Designing an antibody against aspartate 1-decarboxylase

A glutamate on the target, met by three antibody side chains at once, is the most distinctive residue of this site on bacterial aspartate 1-decarboxylase. The binder is an antibody Fv, numbered sequentially along each chain rather than by an antibody convention. Every structure and every effect on binding here is computed, not measured.

The target's sequence is: MMRTIAKSKLHGLRVTATDLNYGGSLTLDADLLKAADLVAGERVQVVNLNNGHRLETYVIEGPAGSGECILNGPAALRGSPGDIVHVISYGLYPDGEDTRGLPKSVVVDESNRPLPG

The starting design is: VH: DVQLQESGPSLVKPSQTLSLTCSVTGDSITVSSWSWIRKFPGNRLEYMGFVYSDGSTSYNPSLKSRISITRDTSKNQYYLDLNSVTTEDTATYYCANRALAYWGQGTLVTVSA VL: DIVLTQSPATLSVTPGNSVSLSCRASQSVSIRLHWYQQKSHESPRLLIKYISQSASGIPSRFSGSGSGTDFTLSINSVETEDFGMYFCQQHSEDPWTFGGGTKLEIK

The predicted pose of the binder on its target:
């Protein structure tokens, strides 16, 4: 049996922009992708703390160090600039695999920069 | 709060290497990307290049053969080396984070014989 | 490289009046257009991000608009502290580029 287990979580990201006229996705600063063990194209769940919306989309890479967190296309209807979101990735793990250290949790500062640790 | 400060010589002779230091406080240079920008006497700004959080670099193609950006994570500093300078490299040099939200005060470097 | 063309190069205004500064891109930059202010002897200051969002601590008299290739920075009721240089900047494509600037000066 394969289990879907949370792999990583970006905690407390601020939405920096929305772009309704772009293809549906979530743009994240490349430094955030690296910190959260994400690759471009990876499926993520976005949970919006300001309005309670939950959506699934895929990530695309934004400029490193930009702090970008952009809701694109249909995702733009699920939040506004300044909203606080969590971004969660999931992995498939065989039953019995040791997942006790998951998810990798990444906390950010007010500018969406990953904090050490 | 993040603060950046440029340091280095204010005068460099043609054909030499221009070398500048950016000292960063209030943030670790290993968790973000950091850049160099210069402003020419005519108020033209040029994004010179940057170093990623993992230490890899990206340079403006117009400078690629002459520019090097390095860092010393133990000192929380990063550096600009610009080789083979000419009088056209006279400018005010700024360090900044990649997103250009935090800037140093800038340092004027004059290239003249 | 994406060329950003700002006009006018110099804009003279009496304090209290409103102005608009233009930035035109040689190709679409999507929403990745920022505006910076630089006063004499100071570093550039981020004013507007993503076309129309005010940066932290920026007075409400500054606003941005536009799309794709044509962008405007508006300053409603210019104050004496607003004089200086204004630059647009794109981060859609490397190398990141700046406009040539508009100097806002007292009439």
């Amino acid at each position: 049996m394969m289990r879907t287990i949370a792999k990583s979580k970006l905690h407390g990201l601020r939405v920096t922009a929305t772009d309704l006229n772009y293809g549906g996705s979530l743009t994240l600063d490349a430094d955030l992708l690296k910190a959260a063990d994400l690759v471009a194209g990876e499926r993520v769940q976005v949970v919006n703390l300001n309005n309670g919306h939950r959506l699934e989309t895929y990530v695309i890479e934004g400029p490193a160090g930009s702090g970008e967190c952009i809701l694109n296309g249909p995702a733009a209807l699920r939040g506004s600039p300044g909203d606080i979101v969590h971004v969660i990735s999931y992995g498939l793990y065989p039953d019995g695999e040791d997942t006790r250290g998951l998810p990798k949790s990444v906390v950010v500062d007010e500018s969406n920069r990953p904090l050490p640790g | 709060d993040v603060q950046l400060q440029e340091s280095g010589p204010s005068l460099v002779k043609p054909s030499q290497t221009l070398s500048l230091t950016c000292s960063v406080t209030g943030d670790s240079i290993t968790v973000s990307s950091w850049s160099w920008i210069r402003k020419f006497p005519g108020n033209r700004l040029e994004y010179m290049g940057f170093v990623y959080s993992d230490g890899s670099t990206s340079y403006n193609p117009s400078l690629k053969s002459r520019i090097s950006i390095t860092r010393d994570t133990s000192k929380n500093q990063y550096y600009l080396d610009l080789n083979s300078v000419t009088t056209e490299d006279t400018a005010t040099y700024y360090c900044a984070n990649r997103a250009l939200a935090y800037w140093g005060q800038g340092t004027l470097v004059t290239v003249s014989a | 490289d994406i060329v950003l063309t700002q006009s006018p190069a110099t804009l003279s205004v009496t304090p209290g009046n409103s102005v608009s500064l233009s930035c035109r891109a040689s190709q679409s930059v999507s929403i990745r257009l920022h505006w910076y202010q630089q006063k004499s002897h100071e570093s550039p200051r981020l004013l507007i991000k993503y076309i129309s969002q005010s940066a932290s601590g920026i007075p409400s008299r500054f606003s941005g608009s536009g799309s794709g290739t044509d962008f405007t920075l508006s300053i409603n009721s210019v104050e004496t502290e607003d004089f200086g240089m204004y630059f647009c900047q794109q981060h859609s494509e490397d190398p990141w580029t700046f406009g040539g600037g508009t100097k806002l000066e007292i009439k």

That glutamate is Glu68, and its partners are light-chain Arg32, Tyr50 and His91. The heavy chain reaches the target's Asp31, Lys34, Arg113 and the loop around Ala64. The starting design is the first running best.

Is predicted binding tighter or looser after heavy-chain Tyr52Asp and Asp54His with light-chain Ser30Val? Looser. In CDR-H2, Tyr52 rests on the target's Ala64 and Asp54 forms a salt bridge with its Lys34, while Ser30 in CDR-L1 hydrogen-bonds to its Asp19. The new side chains lack the ring, the negative charge and the hydroxyl those contacts use. The design has no reliable pose, so its own contacts are unknown.

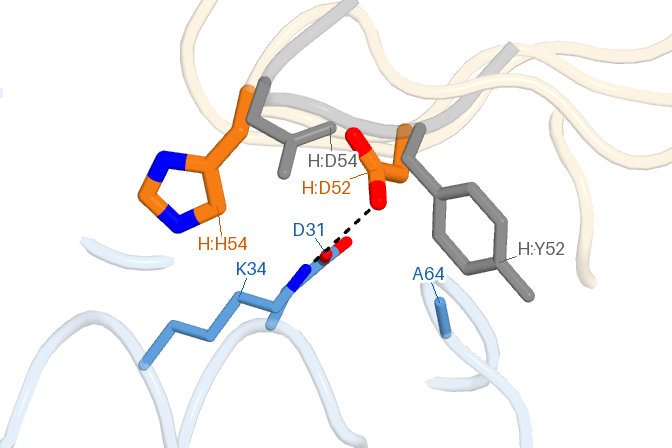
Heavy-chain Tyr52Asp and Asp54His near the target's Asp31, Lys34 and Ala64, with old side chains gray, new ones orange and target residues blue. These views use one predicted model apiece and draw its polar contacts as dashes; the text follows the consensus of the predictions, so the two can differ.

What do heavy-chain Asp27Arg and Ser32Asp with light-chain Ile31Tyr do to predicted binding strength? It falls sharply, and no clear pose emerges. Asp27 in CDR-H1 pairs with the target's Arg113, so arginine probably turns attraction into repulsion. Ser32 only grazes the target, but Ile31 fits against its Asp19 and Ile70, where tyrosine may be too bulky.

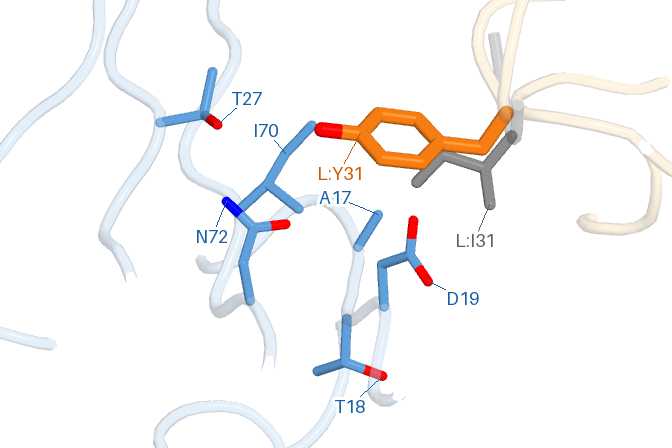
Light-chain Ile31Tyr beside the target's Asp19, Thr27 and Ile70.

Do heavy-chain Ser33Tyr and Ser53Lys with light-chain Tyr50Arg leave modelled binding better or worse? Far worse, with the binder's placement uncertain. Both serines hydrogen-bond to the target's Asp31, and Tyr50 in CDR-L2 lies across its Thr16, Ala17 and Glu68 while hydrogen-bonding to Glu68. Positive charges sound suitable near these acids, but may not reproduce the fit.

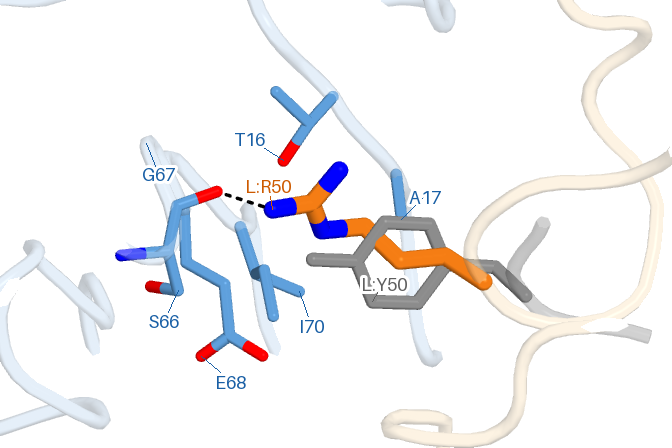
Light-chain Tyr50Arg near the target's Thr16, Ala17 and Glu68.

Would light-chain Gln53Trp improve on the running best? No, it is a large predicted setback. Gln53 in CDR-L2 hydrogen-bonds to the backbone of the target's Thr16 and leans on its Pro81. The variant cannot be placed reliably, but this lone swap suggests that a rigid indole is a poor substitute for a slender amide here.

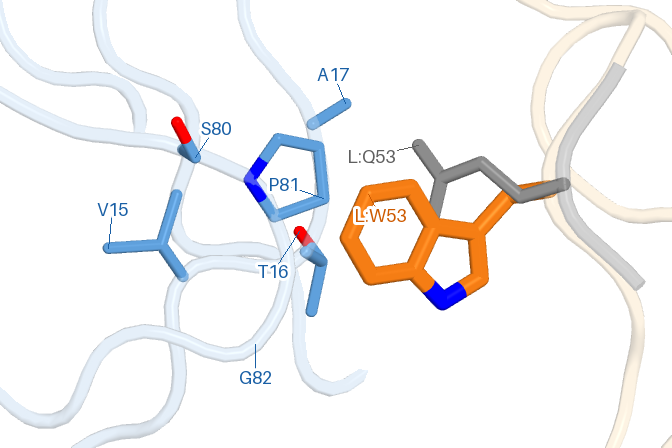
Light-chain Gln53Trp, laid onto the earlier pose, by the target's Thr16 and Pro81.

Tighter or looser after heavy-chain Arg98Gly and Tyr102Phe with light-chain His91Asn? Much looser in the prediction, which settles on no pose. In CDR-H3, Arg98 lies along the target's Ala64 and Gly65 and hydrogen-bonds to the Ala64 backbone, while Tyr102 bonds to its Ser111. Glycine and phenylalanine cannot make those side-chain bonds, and asparagine may not reach the target's Glu68 as His91 in CDR-L3 does.

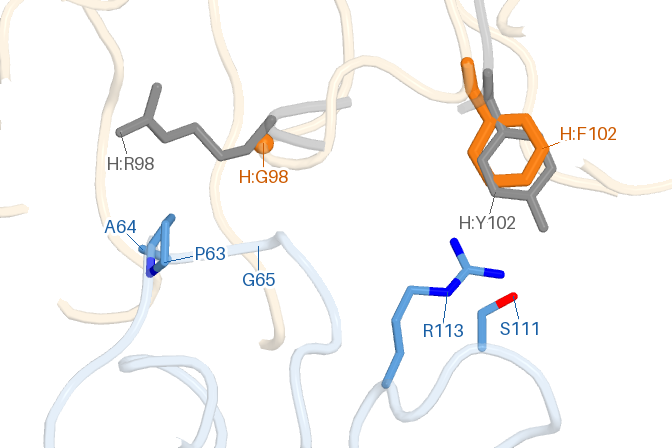
Heavy-chain Arg98Gly and Tyr102Phe with the target's Ala64, Gly65, Ser111 and Arg113.

How do heavy-chain Ser28Pro, Ser32Tyr and Asp54Lys affect computed binding strength? It decreases, and the pose is unresolved. The two CDR-H1 serines have little or no contact to lose. Lysine at 54 would face the target's Lys34 with a like charge, a plausible cause, though the swaps are not separated.

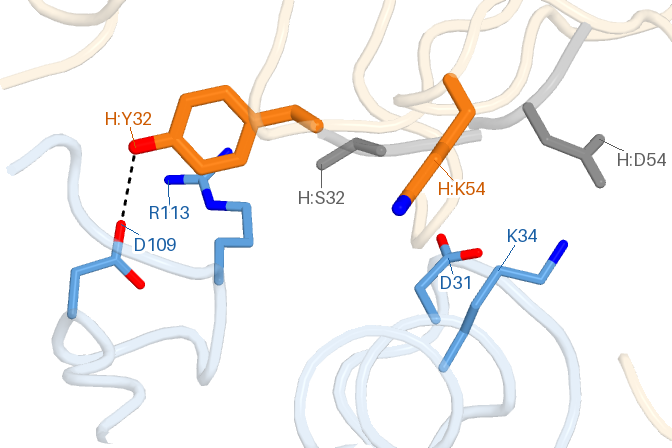
Heavy-chain Ser32Tyr and Asp54Lys near the target's Asp31, Lys34 and Arg113.

Is the binder expected to do better or worse with light-chain Tyr50Phe? Worse, with no dependable pose. Phenylalanine keeps the ring that covers the target's Thr16 and Ala17 and drops only the hydroxyl. That points to the hydrogen bond with the target's Glu68 as a real part of tyrosine's contribution.

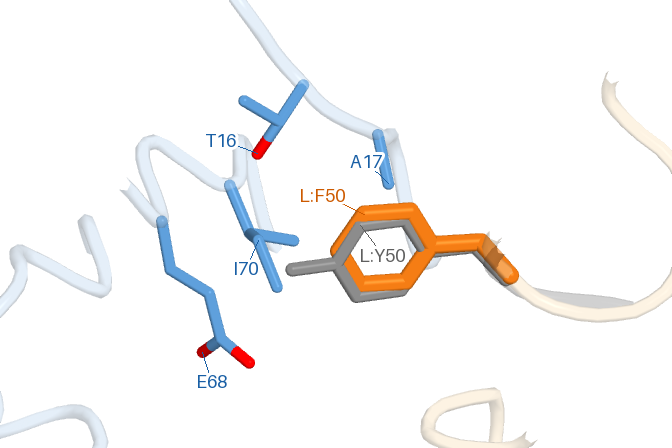
Light-chain Tyr50Phe beside the target's Thr16, Ala17, Glu68 and Ile70.

Would heavy-chain Asn97Tyr be a step up? Yes, a predicted improvement, and it is carried forward. Asn97 in CDR-H3 has no lasting contact, whereas the longer tyrosine hydrogen-bonds to the target's Arg113. The gain may also reflect wider shifts. Heavy-chain Ser33, Phe50 and Tyr52 gain contacts with the target's Asp31, Ala64 and Lys34 respectively, while heavy-chain Arg98 lets go of Ala64 and light-chain Arg32 loses its salt bridge with Glu68.

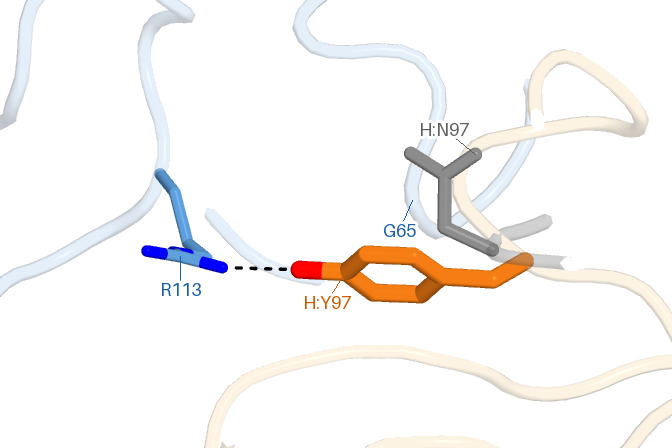
Heavy-chain Asn97Tyr with the target's Gly65 and Arg113.

Does the prediction tighten or loosen with heavy-chain Ser32Asp and Tyr52Glu plus light-chain Tyr50Phe? It loosens greatly, leaving no trustworthy pose. The hydroxyl that bonds to the target's Glu68 is gone again. Glutamate also replaces a ring lying against the target's Lys34 and Ala64, and aspartate at 32 may be repelled by the target's nearby Asp31.

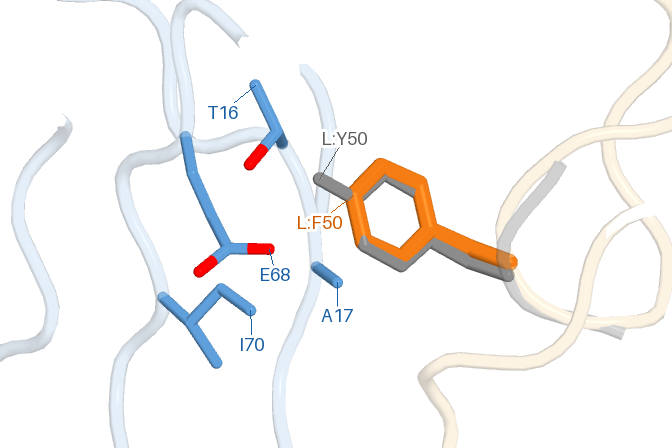
Light-chain Tyr50Phe, overlaid on the earlier pose, near the target's Thr16, Ala17 and Glu68.

What is the impact of heavy-chain Val31Ser? Predicted binding strength decreases. Valine in CDR-H1 brushes the target's Pro114 and Pro116, and serine brushes its Arg113 and Pro114 instead. Contacts this faint do not explain the result.

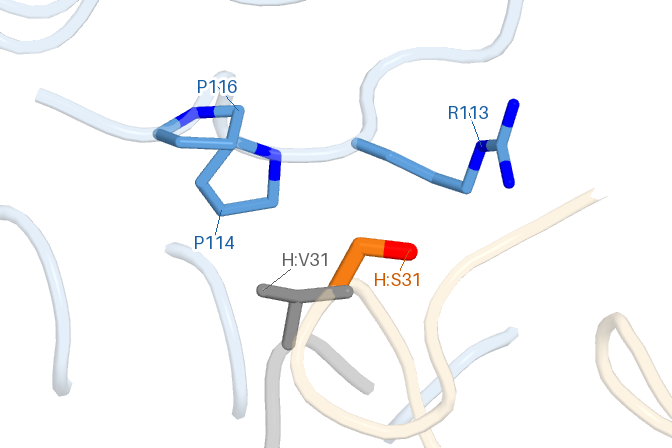
Heavy-chain Val31Ser near the target's Arg113, Pro114 and Pro116.

Do heavy-chain Tyr52Ser, Ser53Ile and Ala99Pro with light-chain Ser30Thr bind better or worse in the model? Better, and all four join the running best. Ile53 trades hydrogen bonds to the target's Asp31 for packing against Asp31 and Pro114, and Pro99 in CDR-H3 covers the target's Gly65 as well as Ser66. Ser52 and Thr30 lose their predecessors' contacts, and heavy-chain Asp27 comes near the like-charged target Asp109. Added packing may outweigh these costs, but no single swap can take the credit.

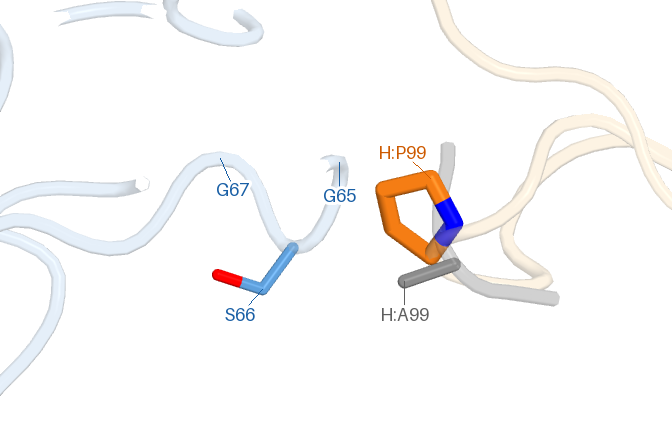
Heavy-chain Ala99Pro by the target's Gly65, Ser66 and Gly67, with the old binder laid onto the new pose.

Would heavy-chain Asp27Tyr, Ser33Gln and Tyr97Met with light-chain Tyr50Leu advance the design? No, the prediction is a major setback without a firm pose. All four old residues make polar contacts with the target: Asp27 with Arg113, Ser33 with Asp31, Tyr97 with the Ser111 backbone and Tyr50 with Glu68. Any relief from repulsion at the target's Asp109 seems too small to compensate.

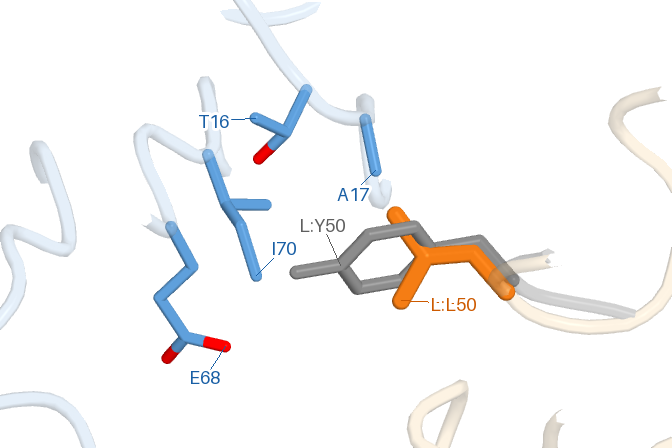
Light-chain Tyr50Leu, set on the earlier pose, beside the target's Thr16, Ala17 and Glu68.

Tighter or looser after heavy-chain Ile53Ser, Asp54Lys and Tyr97Asn with light-chain His91Phe? Far looser as modelled, and the binder finds no definite position. Positions 53 and 97 revert to smaller residues, giving up bulk that lies against the target's Pro114 and Arg113. Lysine again confronts the target's Lys34, and phenylalanine cannot donate histidine's hydrogen bond to its Glu68.

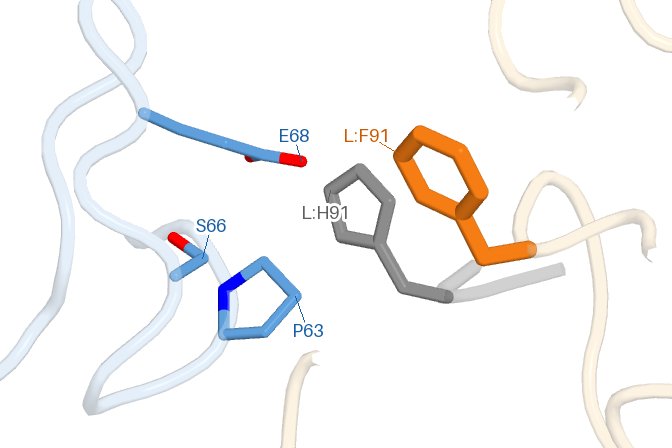
Light-chain His91Phe with the target's Pro63, Ser66 and Glu68.

What happens to expected binding strength with heavy-chain Ser32Gly? It drops. Ser32 now sits against the target's Arg113, which glycine hardly reaches, and heavy-chain Tyr97 stops packing against the target's Ser111. In this setting, serine may help support the neighbouring contacts.

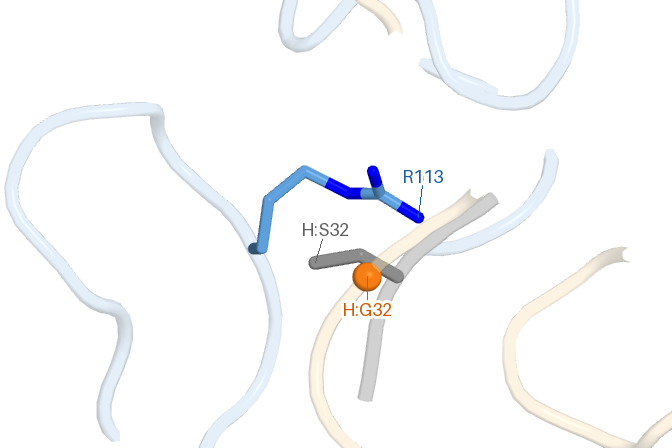
Heavy-chain Ser32Gly next to the target's Arg113.

Is predicted binding better or worse with heavy-chain Val31Leu and Asp54Thr plus light-chain Arg32Leu and Ser92Gly? Much worse, with no secure pose. Neutral residues replace two salt-bridge partners, Asp54 for the target's Lys34 and Arg32 for its Glu68, a pairing the running best has regained. Those losses probably matter more than enlarging Val31 against the target's Pro114 and Pro116, or removing Ser92's faint touch on its Pro63.

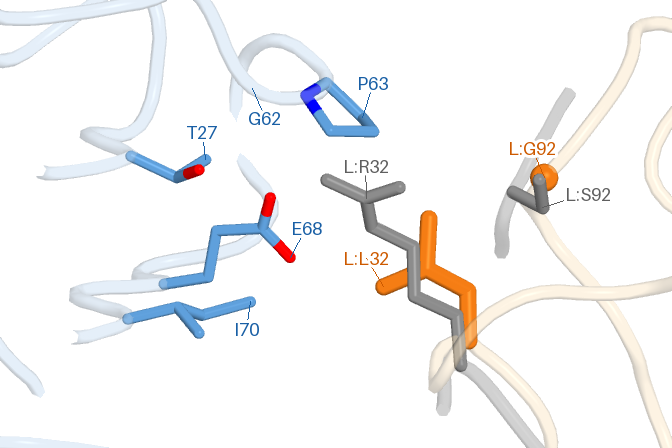
Light-chain Arg32Leu and Ser92Gly, laid onto the earlier pose, near the target's Pro63 and Glu68.

Would heavy-chain Val31Ser, Ser32Gly and Tyr97Asn together beat the running best? Yes, they are predicted to improve it, and all three are kept. Ser31 and Gly32 only skim the target's Arg113, and Asn97 gives up tyrosine's contacts with Ser111 and Arg113. Heavy-chain Asp27 is no longer close to the target's Asp109, which may help, but heavy-chain Ser33 and Arg98 lose contacts with its Asp31 and Ala64. The contacts do not account for the gain. Val31Ser and Ser32Gly each lost ground alone, so their effects appear to depend on their neighbours.

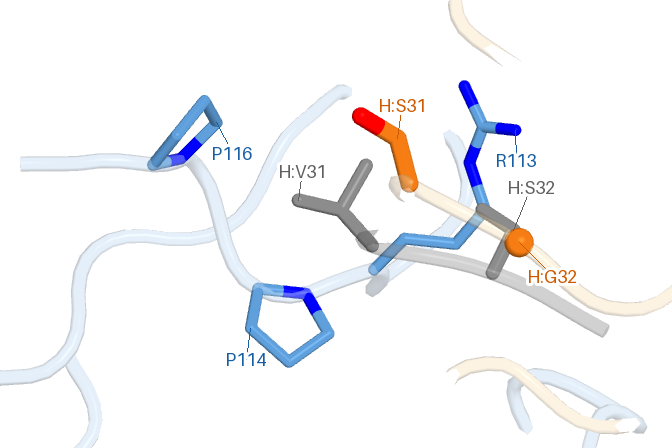
Heavy-chain Val31Ser and Ser32Gly near the target's Arg113, Pro114 and Pro116.

Is the computed binding tighter or looser after heavy-chain Ala101Val? Tighter, and the swap is carried forward. Neither residue keeps contact with the target, so the interface offers no direct explanation. The branched valine might steady CDR-H3 from within.

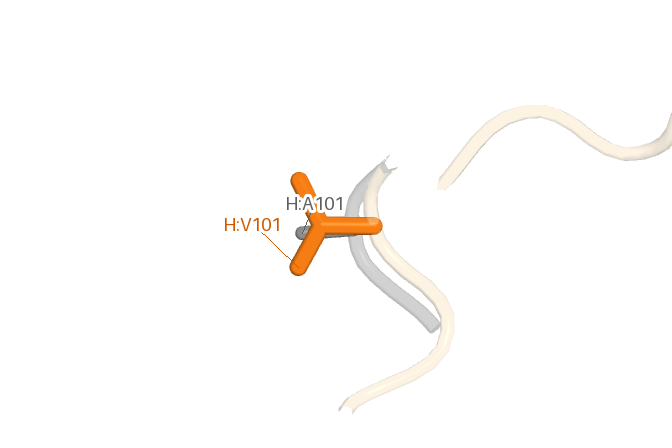
Heavy-chain Ala101Val, with no target residue close enough to be drawn.

How does predicted strength respond to heavy-chain Trp34Gly with light-chain Arg32Gln and Tyr50Gly? It falls steeply, and the pose becomes uncertain. The target's Glu68 loses a charged partner in Arg32 and a hydrogen-bonding ring in Tyr50. Trp34 scarcely meets the target's Arg113, but removing so large a side chain may unsettle the heavy chain's fold.

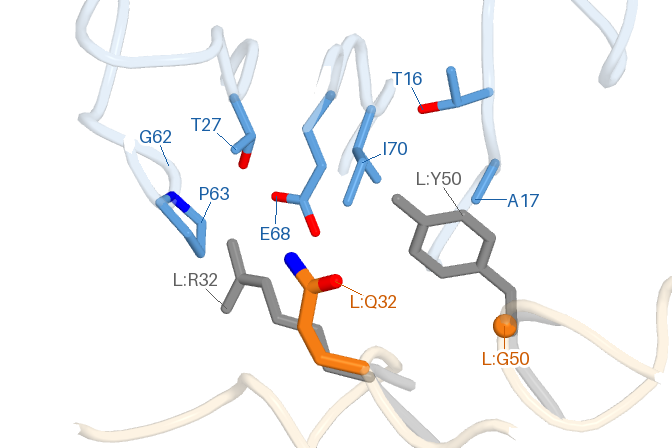
Light-chain Arg32Gln and Tyr50Gly, overlaid on the earlier pose, near the target's Thr16, Ala17, Pro63 and Glu68.

The best design overall carries heavy-chain Val31Ser, Ser32Gly, Tyr52Ser, Ser53Ile, Ala99Pro and Ala101Val with light-chain Ser30Thr. It has a confidently modelled interface and is predicted to bind far better than the start.

Its sequence is: VH: DVQLQESGPSLVKPSQTLSLTCSVTGDSITSGSWSWIRKFPGNRLEYMGFVSIDGSTSYNPSLKSRISITRDTSKNQYYLDLNSVTTEDTATYYCANRPLVYWGQGTLVTVSA VL: DIVLTQSPATLSVTPGNSVSLSCRASQSVTIRLHWYQQKSHESPRLLIKYISQSASGIPSRFSGSGSGTDFTLSINSVETEDFGMYFCQQHSEDPWTFGGGTKLEIK

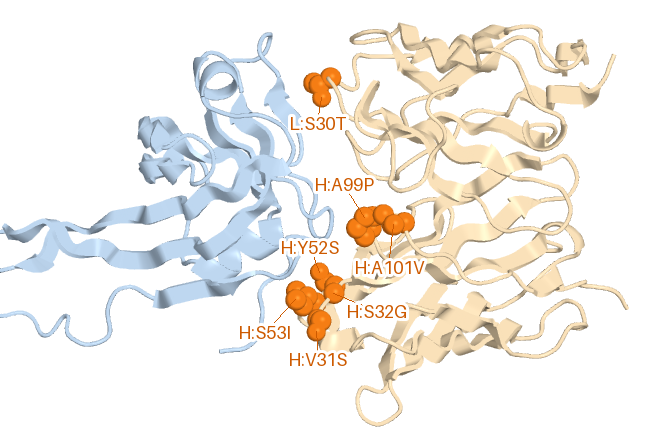
The whole final complex, with the target pale blue, the binder pale orange and side chains that differ from the start as orange spheres.

The predictions favor surrounding the target's Glu68 with a positive charge and hydrogen-bond donors: light-chain Arg32, Tyr50 and His91. Nearby they favor a slim amide at light-chain 53 for the target's Thr16 backbone, and isoleucine at light-chain 31 against its Asp19 and Ile70. Light-chain Thr30 ends up resting on the target's Tyr22.

On the heavy chain, they favor acids at 27 and 54 for the target's Arg113 and Lys34, and Arg98 for its Ala64 backbone. Compact nonpolar Ile53 and Pro99 fit against the target's Pro114 and Ser66, and valine is preferred to alanine at 101. Small residues at 31 and 32, with the Ser31 backbone bonding to the target's Arg113, are favored only in combination with Asn97.

The clearest things to avoid, each tested alone, are removing the hydroxyl of light-chain Tyr50 and putting tryptophan at light-chain 53. The predictions also disfavor reversing or neutralizing the salt-bridge partners, though that evidence comes only from designs with several swaps.